The target is an addiction module antidote protein of the HigA family, from Sphaerotilaceae. Its binding site is a largely hydrophobic surface formed by helices and their connecting loops.

Target sequence: MRATPRPPVLPLAPRGVPLRRPEHPGRFLNRHCLMPLGISQSAAARLLGISRRRVSELVLGQRAMSADTAIRCALAFGVDAGFWLQLQARWDSYHHWRELRERMREGRDRPVQRPPAG

The starting binder is a nanobody, numbered sequentially along its chain: EVQLVESGGGLVQAGGSLRLFCAASGFPVSDYPMAWLRQAPGKRREWVATIQQSGSTEYADSVKDRFTISRDNAKNTVSLQMNSLKPEDTAIYFCARFFNVRVGDSPAPLLYWGQGTQVTVSS

Structure prediction before any mutation:
């Protein structure tokens, strides 16, 4: 029988999900690469080979750092694509965990439970 | 230890030419994107030119067709040839290396640049 009582206890965040709000990778790009070097968004668009709108949306944290963008950032700035993708994964994990936890608190989603041993 | 030393700056008349040099130590210049930046009095630091690991180059609009970035892997140097100089090119010029941050390292990328070399273009 896999009946799960609806416990009031919510699960803890899984390992690897940030406990504090992480910085969006696009905001990181702006604060740590573009602004210190005086690179305008127009120049960044040329260096990355993407549109100015795409740069603007990244910088504002409104667009995800895709694998394509991460590779372009690696080529332009020498920062590994995996680093950018890790920042995006941390951002996504944080926000999705908060969404999921809220749905579980409101009863719109069931908490995941380990089966009892043995 | 990573070091970047700029040289070749000086006083030059408008319309003239100047070649800047950046001597790098502690890393091969071919392994990183390298850049020239400049900062005029009272202004924010401004990107000038980049040479990527592949050798591909990009330039700020204000210097395109007048400046040429290049590198010499054997001497481990990056150069900036500046032609048709204008008074608005007056600035301290810095050589910069973008750094390589791998997955699992600290998430704070480090940017290196030198002490700079003064270029003054008289009218």

Target Leu37, Leu47 and Phe77 lie against the nanobody's framework and complementarity-determining regions (CDRs), with Arg46 on one flank and Phe83, covered by CDR3, on the other. All structures and binding effects here come from computed models of the complex, not from measurement.

## Candidate 1: positions 33, 52 and 107

Tyrosine in place of both Pro33 (CDR1) and Gln52 (CDR2), with methionine in place of Pro107 (CDR3), is expected to reduce affinity. Originally Pro33 rests against target Ala76, Phe77 and Gly78, Gln52 lies alongside, and Pro107 meets target Phe83. The variant cannot be placed reliably. Crowding by the new rings is one possible cause, and the starting design remains the current lead.

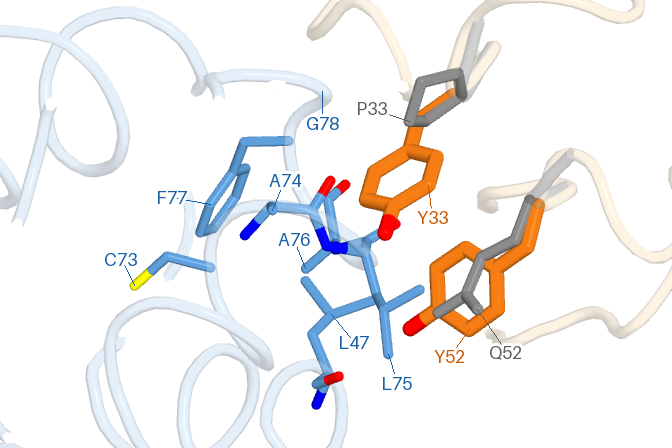
Tyrosines in place of Pro33 and Gln52, overlaid on the earlier pose near target Leu47 and Ala76, with old side chains gray, new ones orange and target residues blue. Only one of the repeated predictions is pictured each time, with dashes for its possible hydrogen bonds; a bond that most other predictions lack is treated as absent in the text.

## Candidate 2: positions 33, 98 and 99

With tyrosine in place of Pro33 and, in CDR3, isoleucine in place of Phe98 and tyrosine in place of Phe99, the design ranks lower. The Phe98 ring normally lies against target Leu37 and Phe77, whereas Phe99 is peripheral. No dependable complex emerges. Tyr33 recurs from the previous candidate, but is never tested alone.

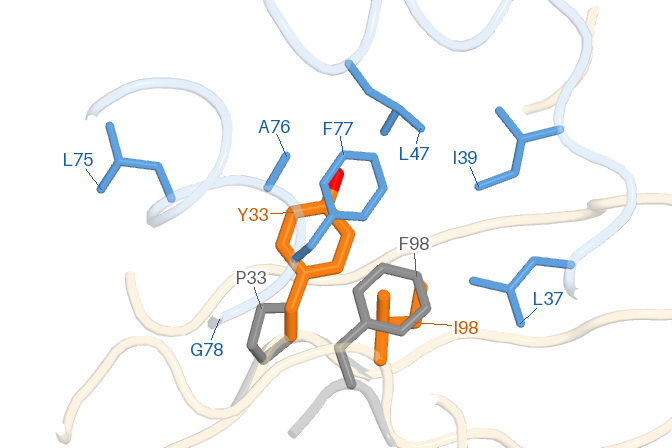
Tyrosine in place of Pro33 and isoleucine in place of Phe98, overlaid on the earlier pose near target Leu37 and Phe77.

## Candidate 3: positions 33, 52 and 111

Valine in place of Pro33, methionine in place of Gln52 and phenylalanine in place of Leu111 (CDR3) are together predicted to be advantageous. Val33 keeps contact with target Ala76 and Phe77 but leaves Gly78, Met52 remains marginal, and Phe111 covers target Pro36 and Leu37 as leucine did.

Elsewhere, binder Val101 gains a backbone hydrogen bond to target Gly78 and contact with Val79, and binder Pro107 reaches target Phe28, while binder Pro109 leaves target His32. The benefit may therefore involve a resettling of CDR3. All three replacements enter the current lead.

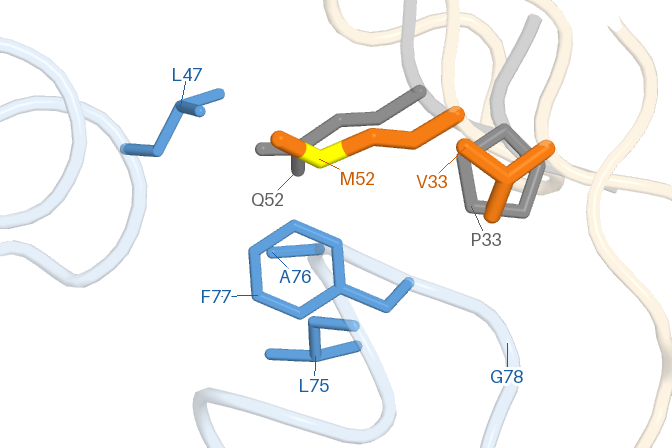
Valine in place of Pro33 and methionine in place of Gln52, beside target Leu75, Ala76 and Phe77.

## Candidate 4: positions 58 and 98

For aspartate in place of both Glu58 (CDR2) and Phe98, the predicted effect is strongly negative. In the lead, Glu58 leans on target Leu47, and Phe98 on target Leu37 and Phe77. The variant's position is uncertain. Burying a carboxylate where the ring sat is probably costly, though shortening residue 58 may contribute.

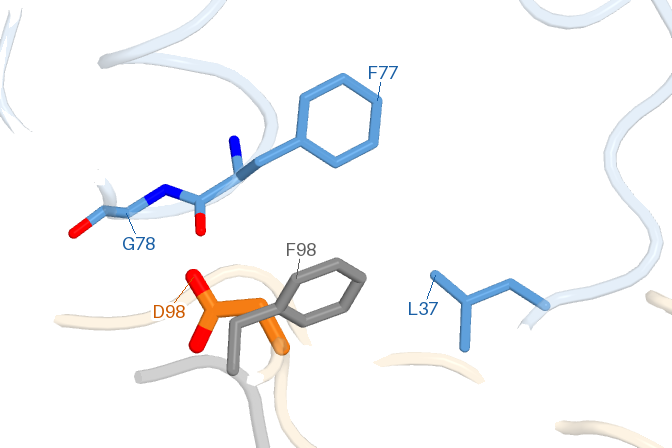
Aspartate in place of Phe98, with target Leu37, Phe77 and Gly78.

## Candidate 5: position 58

Lysine in place of Glu58 is expected to reduce affinity sharply. The glutamate touches target Leu47, and with lysine no convincing binding mode is found. Because target Arg46 is adjacent, repulsion between positive charges is a reasonable inference.

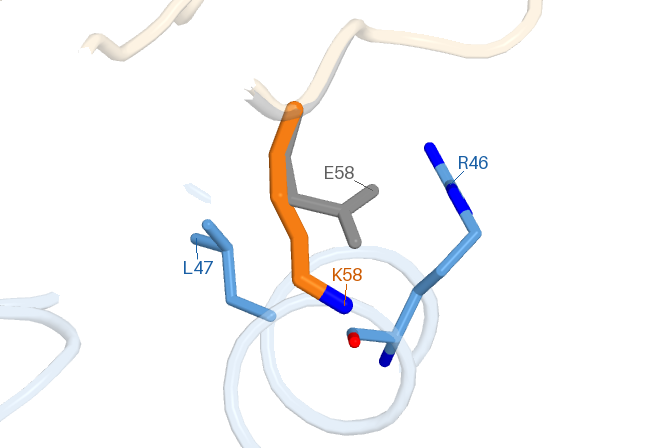
Lysine in place of Glu58, overlaid on the earlier pose beside target Arg46 and Leu47.

## Candidate 6: positions 33 and 101

Leucine in place of Val33 and isoleucine in place of Val101 (CDR3) give a design predicted to bind far worse. Val33 fits against target Ala76 and Phe77, while Val101 bonds to the backbone of target Gly78 and Asp80 and touches Val79 and Phe83. Each replacement adds just one carbon, yet the complex becomes ill defined, suggesting that at least one site has little spare room.

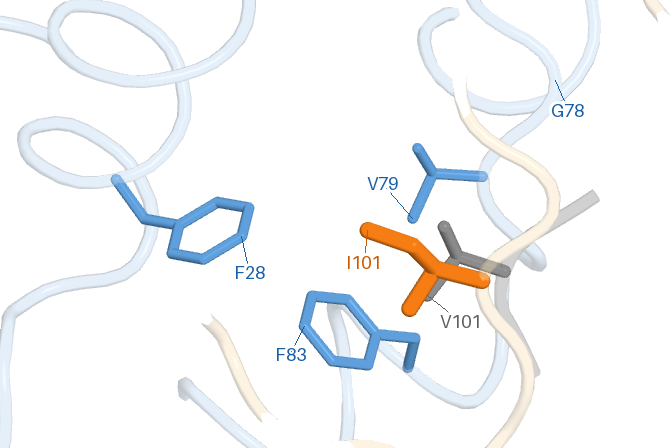
Isoleucine in place of Val101, among target Phe28, Val79 and Phe83.

## Candidate 7: positions 50, 58 and 104

Tyrosine in place of Thr50 (CDR2), aspartate in place of Glu58 and isoleucine in place of Gly104 (CDR3) are predicted to be severely damaging. Thr50 and Glu58 both adjoin target Leu47, and Gly104 grazes target Gln86. Without a trustworthy model of the variant, added bulk, shorter reach and lost loop flexibility all remain possible causes.

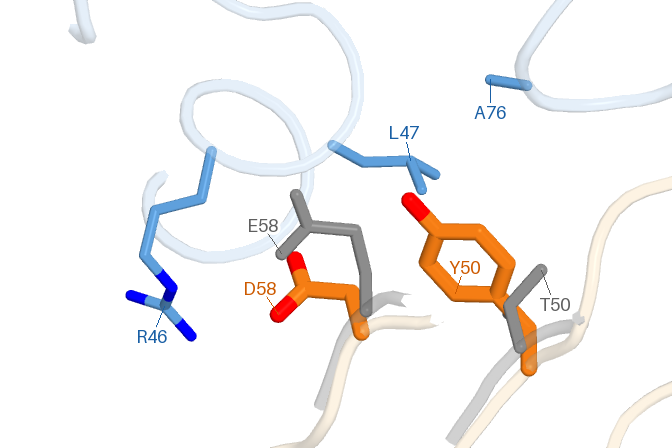
Aspartate in place of Glu58 and tyrosine in place of Thr50, near target Arg46, Leu47 and Ala76.

## Candidate 8: positions 53 and 109

Tyrosine in place of Gln53 (CDR2), with glutamine in place of Pro109 (CDR3), is expected to enhance affinity. Neither old residue has a persistent partner in the lead. Tyr53 now lies against target Gly78, where the lack of a side chain may let a ring approach the backbone. Gln109 stays free, and binder Pro107 loses target Phe28. The tyrosine is the more visible explanation, but is not isolated, and both replacements are carried forward.

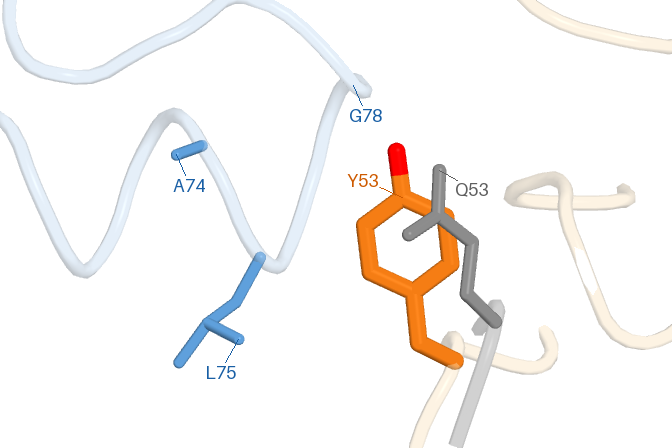
Tyrosine in place of Gln53, beside target Ala74, Leu75 and Gly78.

## Candidate 9: positions 58 and 98

With isoleucine in place of both Glu58 and Phe98, the candidate ranks far lower. The old residues meet target Leu47 and the Leu37–Phe77 patch, respectively, and the new ones cannot be located with confidence. Hydrophobic character alone appears insufficient, even opposite nonpolar partners.

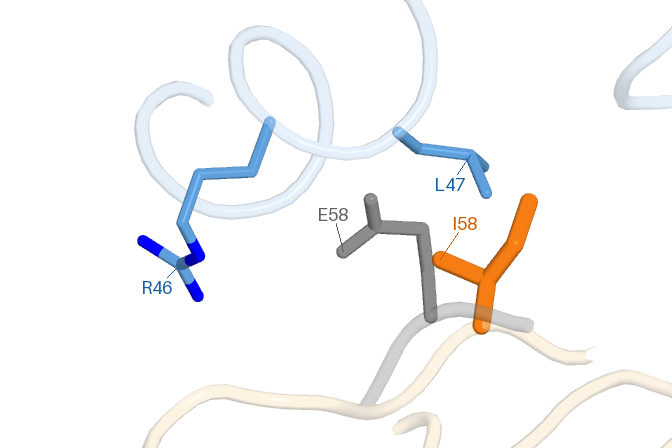
Isoleucine in place of Glu58, next to target Arg46 and Leu47.

## Candidate 10: position 105

Valine in place of Asp105 (CDR3) has a negative predicted effect. Either residue only brushes target Phe83, so the cost seems indirect. Binder Val101 loses its backbone bond to target Gly78, and binder Phe111 trades target Pro36 for Cys33. A new backbone bond from binder Trp47 to target Gly38, and renewed contact of binder Pro107 with target Phe28, apparently do not compensate.

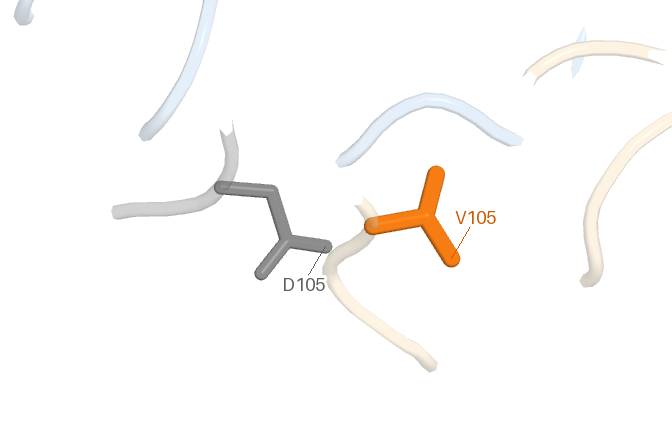
Valine in place of Asp105, with the old binder overlaid on the new pose.

## Candidate 11: positions 99, 102 and 104

In CDR3, threonine in place of Phe99, leucine in place of Arg102 and alanine in place of Gly104 are expected to reduce affinity. Each makes new contacts: Thr99 bonds to the backbone of target Val79, Leu102 moves from target Asp80 to Val79 and Phe83, and the Ala104 backbone bonds to target Gln86.

However, binder Val101 loses its backbone bonds to target Gly78 and Asp80, the latter passing to binder Asn100. The loop seems to have shifted register, and its former alignment may matter more than the added contacts.

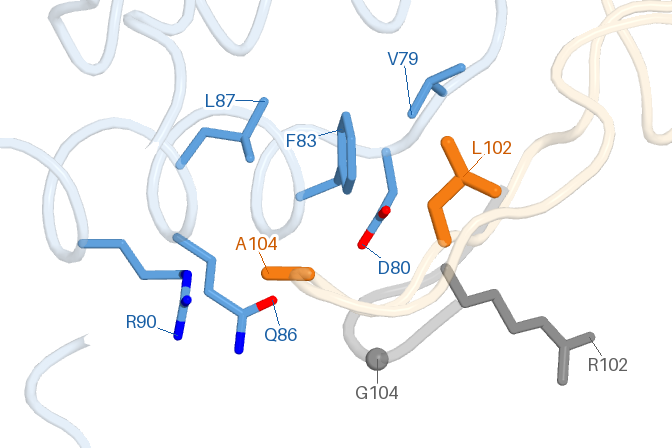
Leucine in place of Arg102 and alanine in place of Gly104, with target Val79, Asp80, Phe83 and Gln86.

## Candidate 12: positions 56 and 106

Arginine in place of Ser56 (CDR2) and threonine in place of Ser106 (CDR3) yield a design predicted to bind better. Neither serine engages the target steadily, nor does Thr106. Arg56 just reaches target Arg46 and Leu47, and binder Met52 settles against target Ala76. These small changes do not clearly explain the gain. The pair joins the current lead.

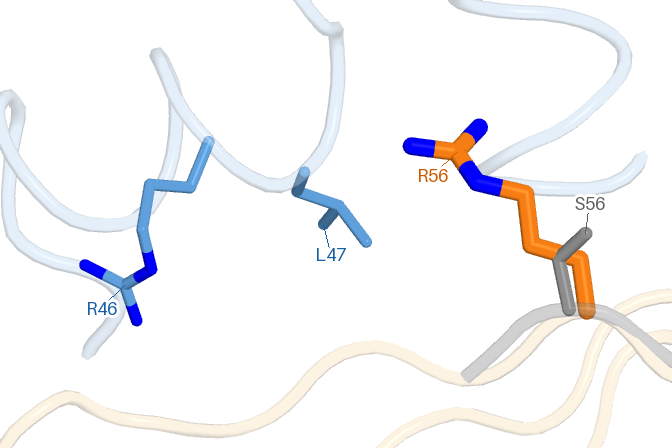
Arginine in place of Ser56, near target Arg46 and Leu47.

## Candidate 13: positions 53 and 58

Asparagine in place of Tyr53 and glutamine in place of Glu58 are predicted to be damaging. Tyr53 by now only skims target Ala74 and Gly78, and asparagine loses even that. Gln58 keeps contact with target Leu47 and bonds to its backbone, but binder Val33, Trp47 and Thr50 withdraw from target Ala76, Ala43 and Leu47, respectively. Looser packing or the missing charge may outweigh the gains.

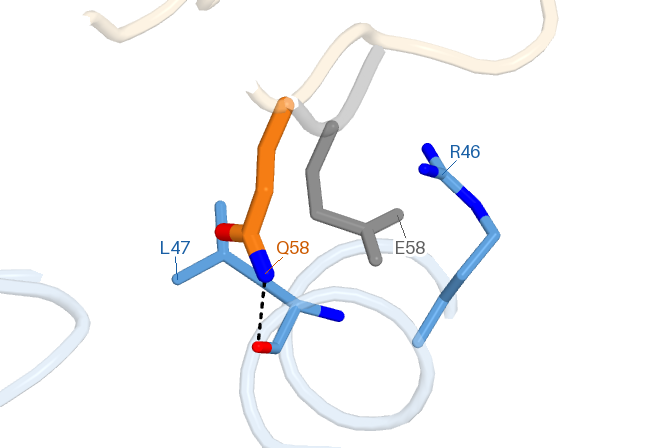
Glutamine in place of Glu58, beside target Arg46 and Leu47.

## Candidate 14: position 53

For arginine in place of Tyr53, the predicted effect is positive. A glancing contact becomes a hydrogen bond to the backbone of target Ala74, and binder Asp61 gains close contact with target Arg46. Arginine's long reach and hydrogen-bond donors plausibly suit a carbonyl near the end of a helix. This candidate becomes the current lead.

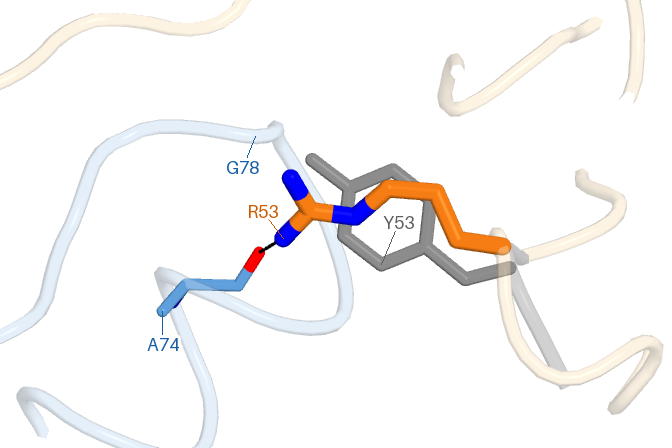
Arginine in place of Tyr53, with target Ala74 and Gly78.

## Candidate 15: positions 98 and 102

With tryptophan in place of Phe98 and lysine in place of Arg102, the design ranks lower. Trp98 retains target Leu37 and Phe77 and adds Cys33, while residue 102 stays at the fringe of target Asp80 and Phe83. Binder Trp47, however, loses the backbone bond to target Gly38 that it has in the lead. The larger ring may prop the surfaces apart, although a role for lysine cannot be excluded.

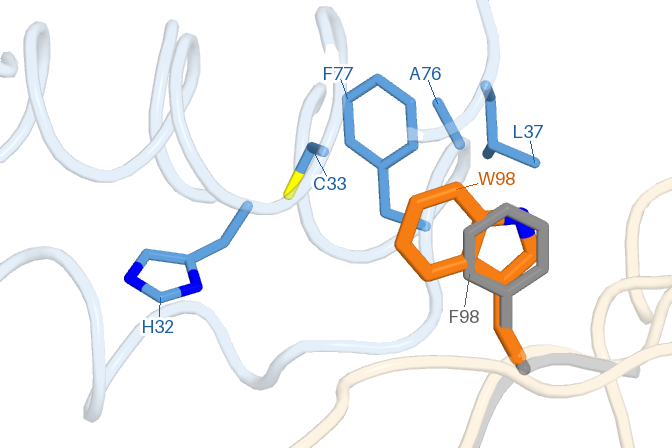
Tryptophan in place of Phe98, among target Cys33, Leu37 and Phe77.

## Candidate 16: position 58

Leucine in place of Glu58 is expected to reduce affinity. Both side chains rest on target Leu47, so the contacts offer no explanation. A favorable negative charge near target Arg46 would fit the lower ranking of neutral residues and the large penalty for lysine. Aspartate keeps that charge, but is shorter and appears only alongside other potentially disruptive replacements.

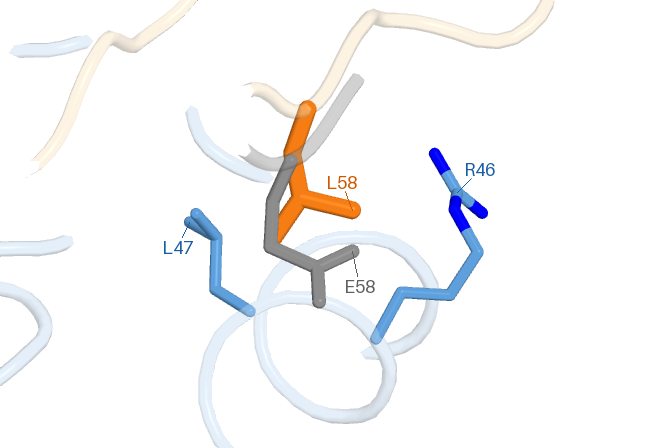
Leucine in place of Glu58, next to target Arg46 and Leu47.

## Candidate 17: positions 53 and 56

Phenylalanine in place of Arg53 and tryptophan in place of Arg56 have a strongly negative predicted effect. Phe53 remains near target Ala74, but its ring cannot supply the hydrogen bond, and Trp56 loses the light contact with target Leu47. The missing bond probably contributes, as may the loss of positive charge. Neither replacement is kept.

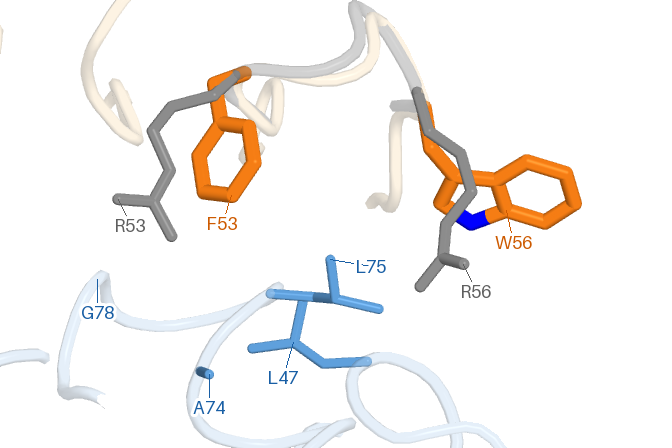
Phenylalanine in place of Arg53 and tryptophan in place of Arg56, near target Leu47, Ala74 and Gly78.

## The resulting design

Candidate 14 is the best overall and is predicted to bind far better than the starting nanobody. Its replacements are Val33, Met52, Arg53, Arg56, Thr106, Gln109 and Phe111.

Final sequence: EVQLVESGGGLVQAGGSLRLFCAASGFPVSDYVMAWLRQAPGKRREWVATIMRSGRTEYADSVKDRFTISRDNAKNTVSLQMNSLKPEDTAIYFCARFFNVRVGDTPAQLFYWGQGTQVTVSS

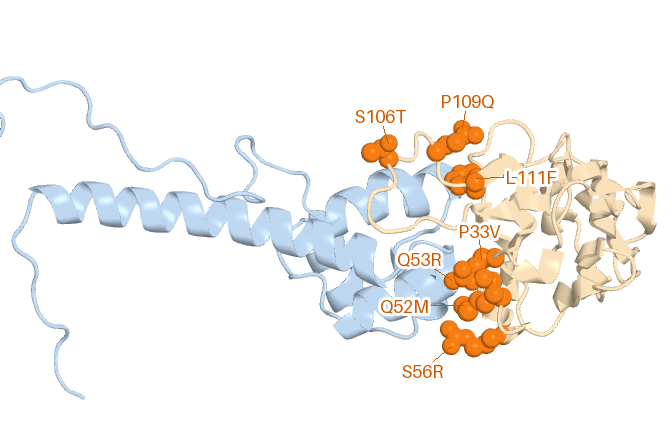
The final complex, with the target pale blue, the binder pale orange and side chains that differ from the start as orange spheres.

The predictions favor a closely fitted hydrophobic center: binder Phe98, Phe111 and framework Leu37 around target Leu37, with a compact Val33 and a flexible Met52 against target Ala76. Backbone hydrogen bonds flank this center, from binder Trp47 to target Leu37 and Gly38, and from binder Val101 to target Gly78 and Asp80. Small nonpolar CDR3 residues (Val101, Val103 and Pro107) cover target Gly82 and Phe83.

At the rim, the models prefer a long hydrogen-bond donor, arginine, at binder position 53 and glutamate at 58, while binder Asp61 forms a salt bridge with target Arg46. They disfavor neutralizing or reversing the charge at 58, valine at 105, and changes that disturb the backbone pairing, even when these add contacts. On the weaker evidence of combined replacements, they also discourage extra bulk at 33, 50 and 101, and departures from phenylalanine at 98.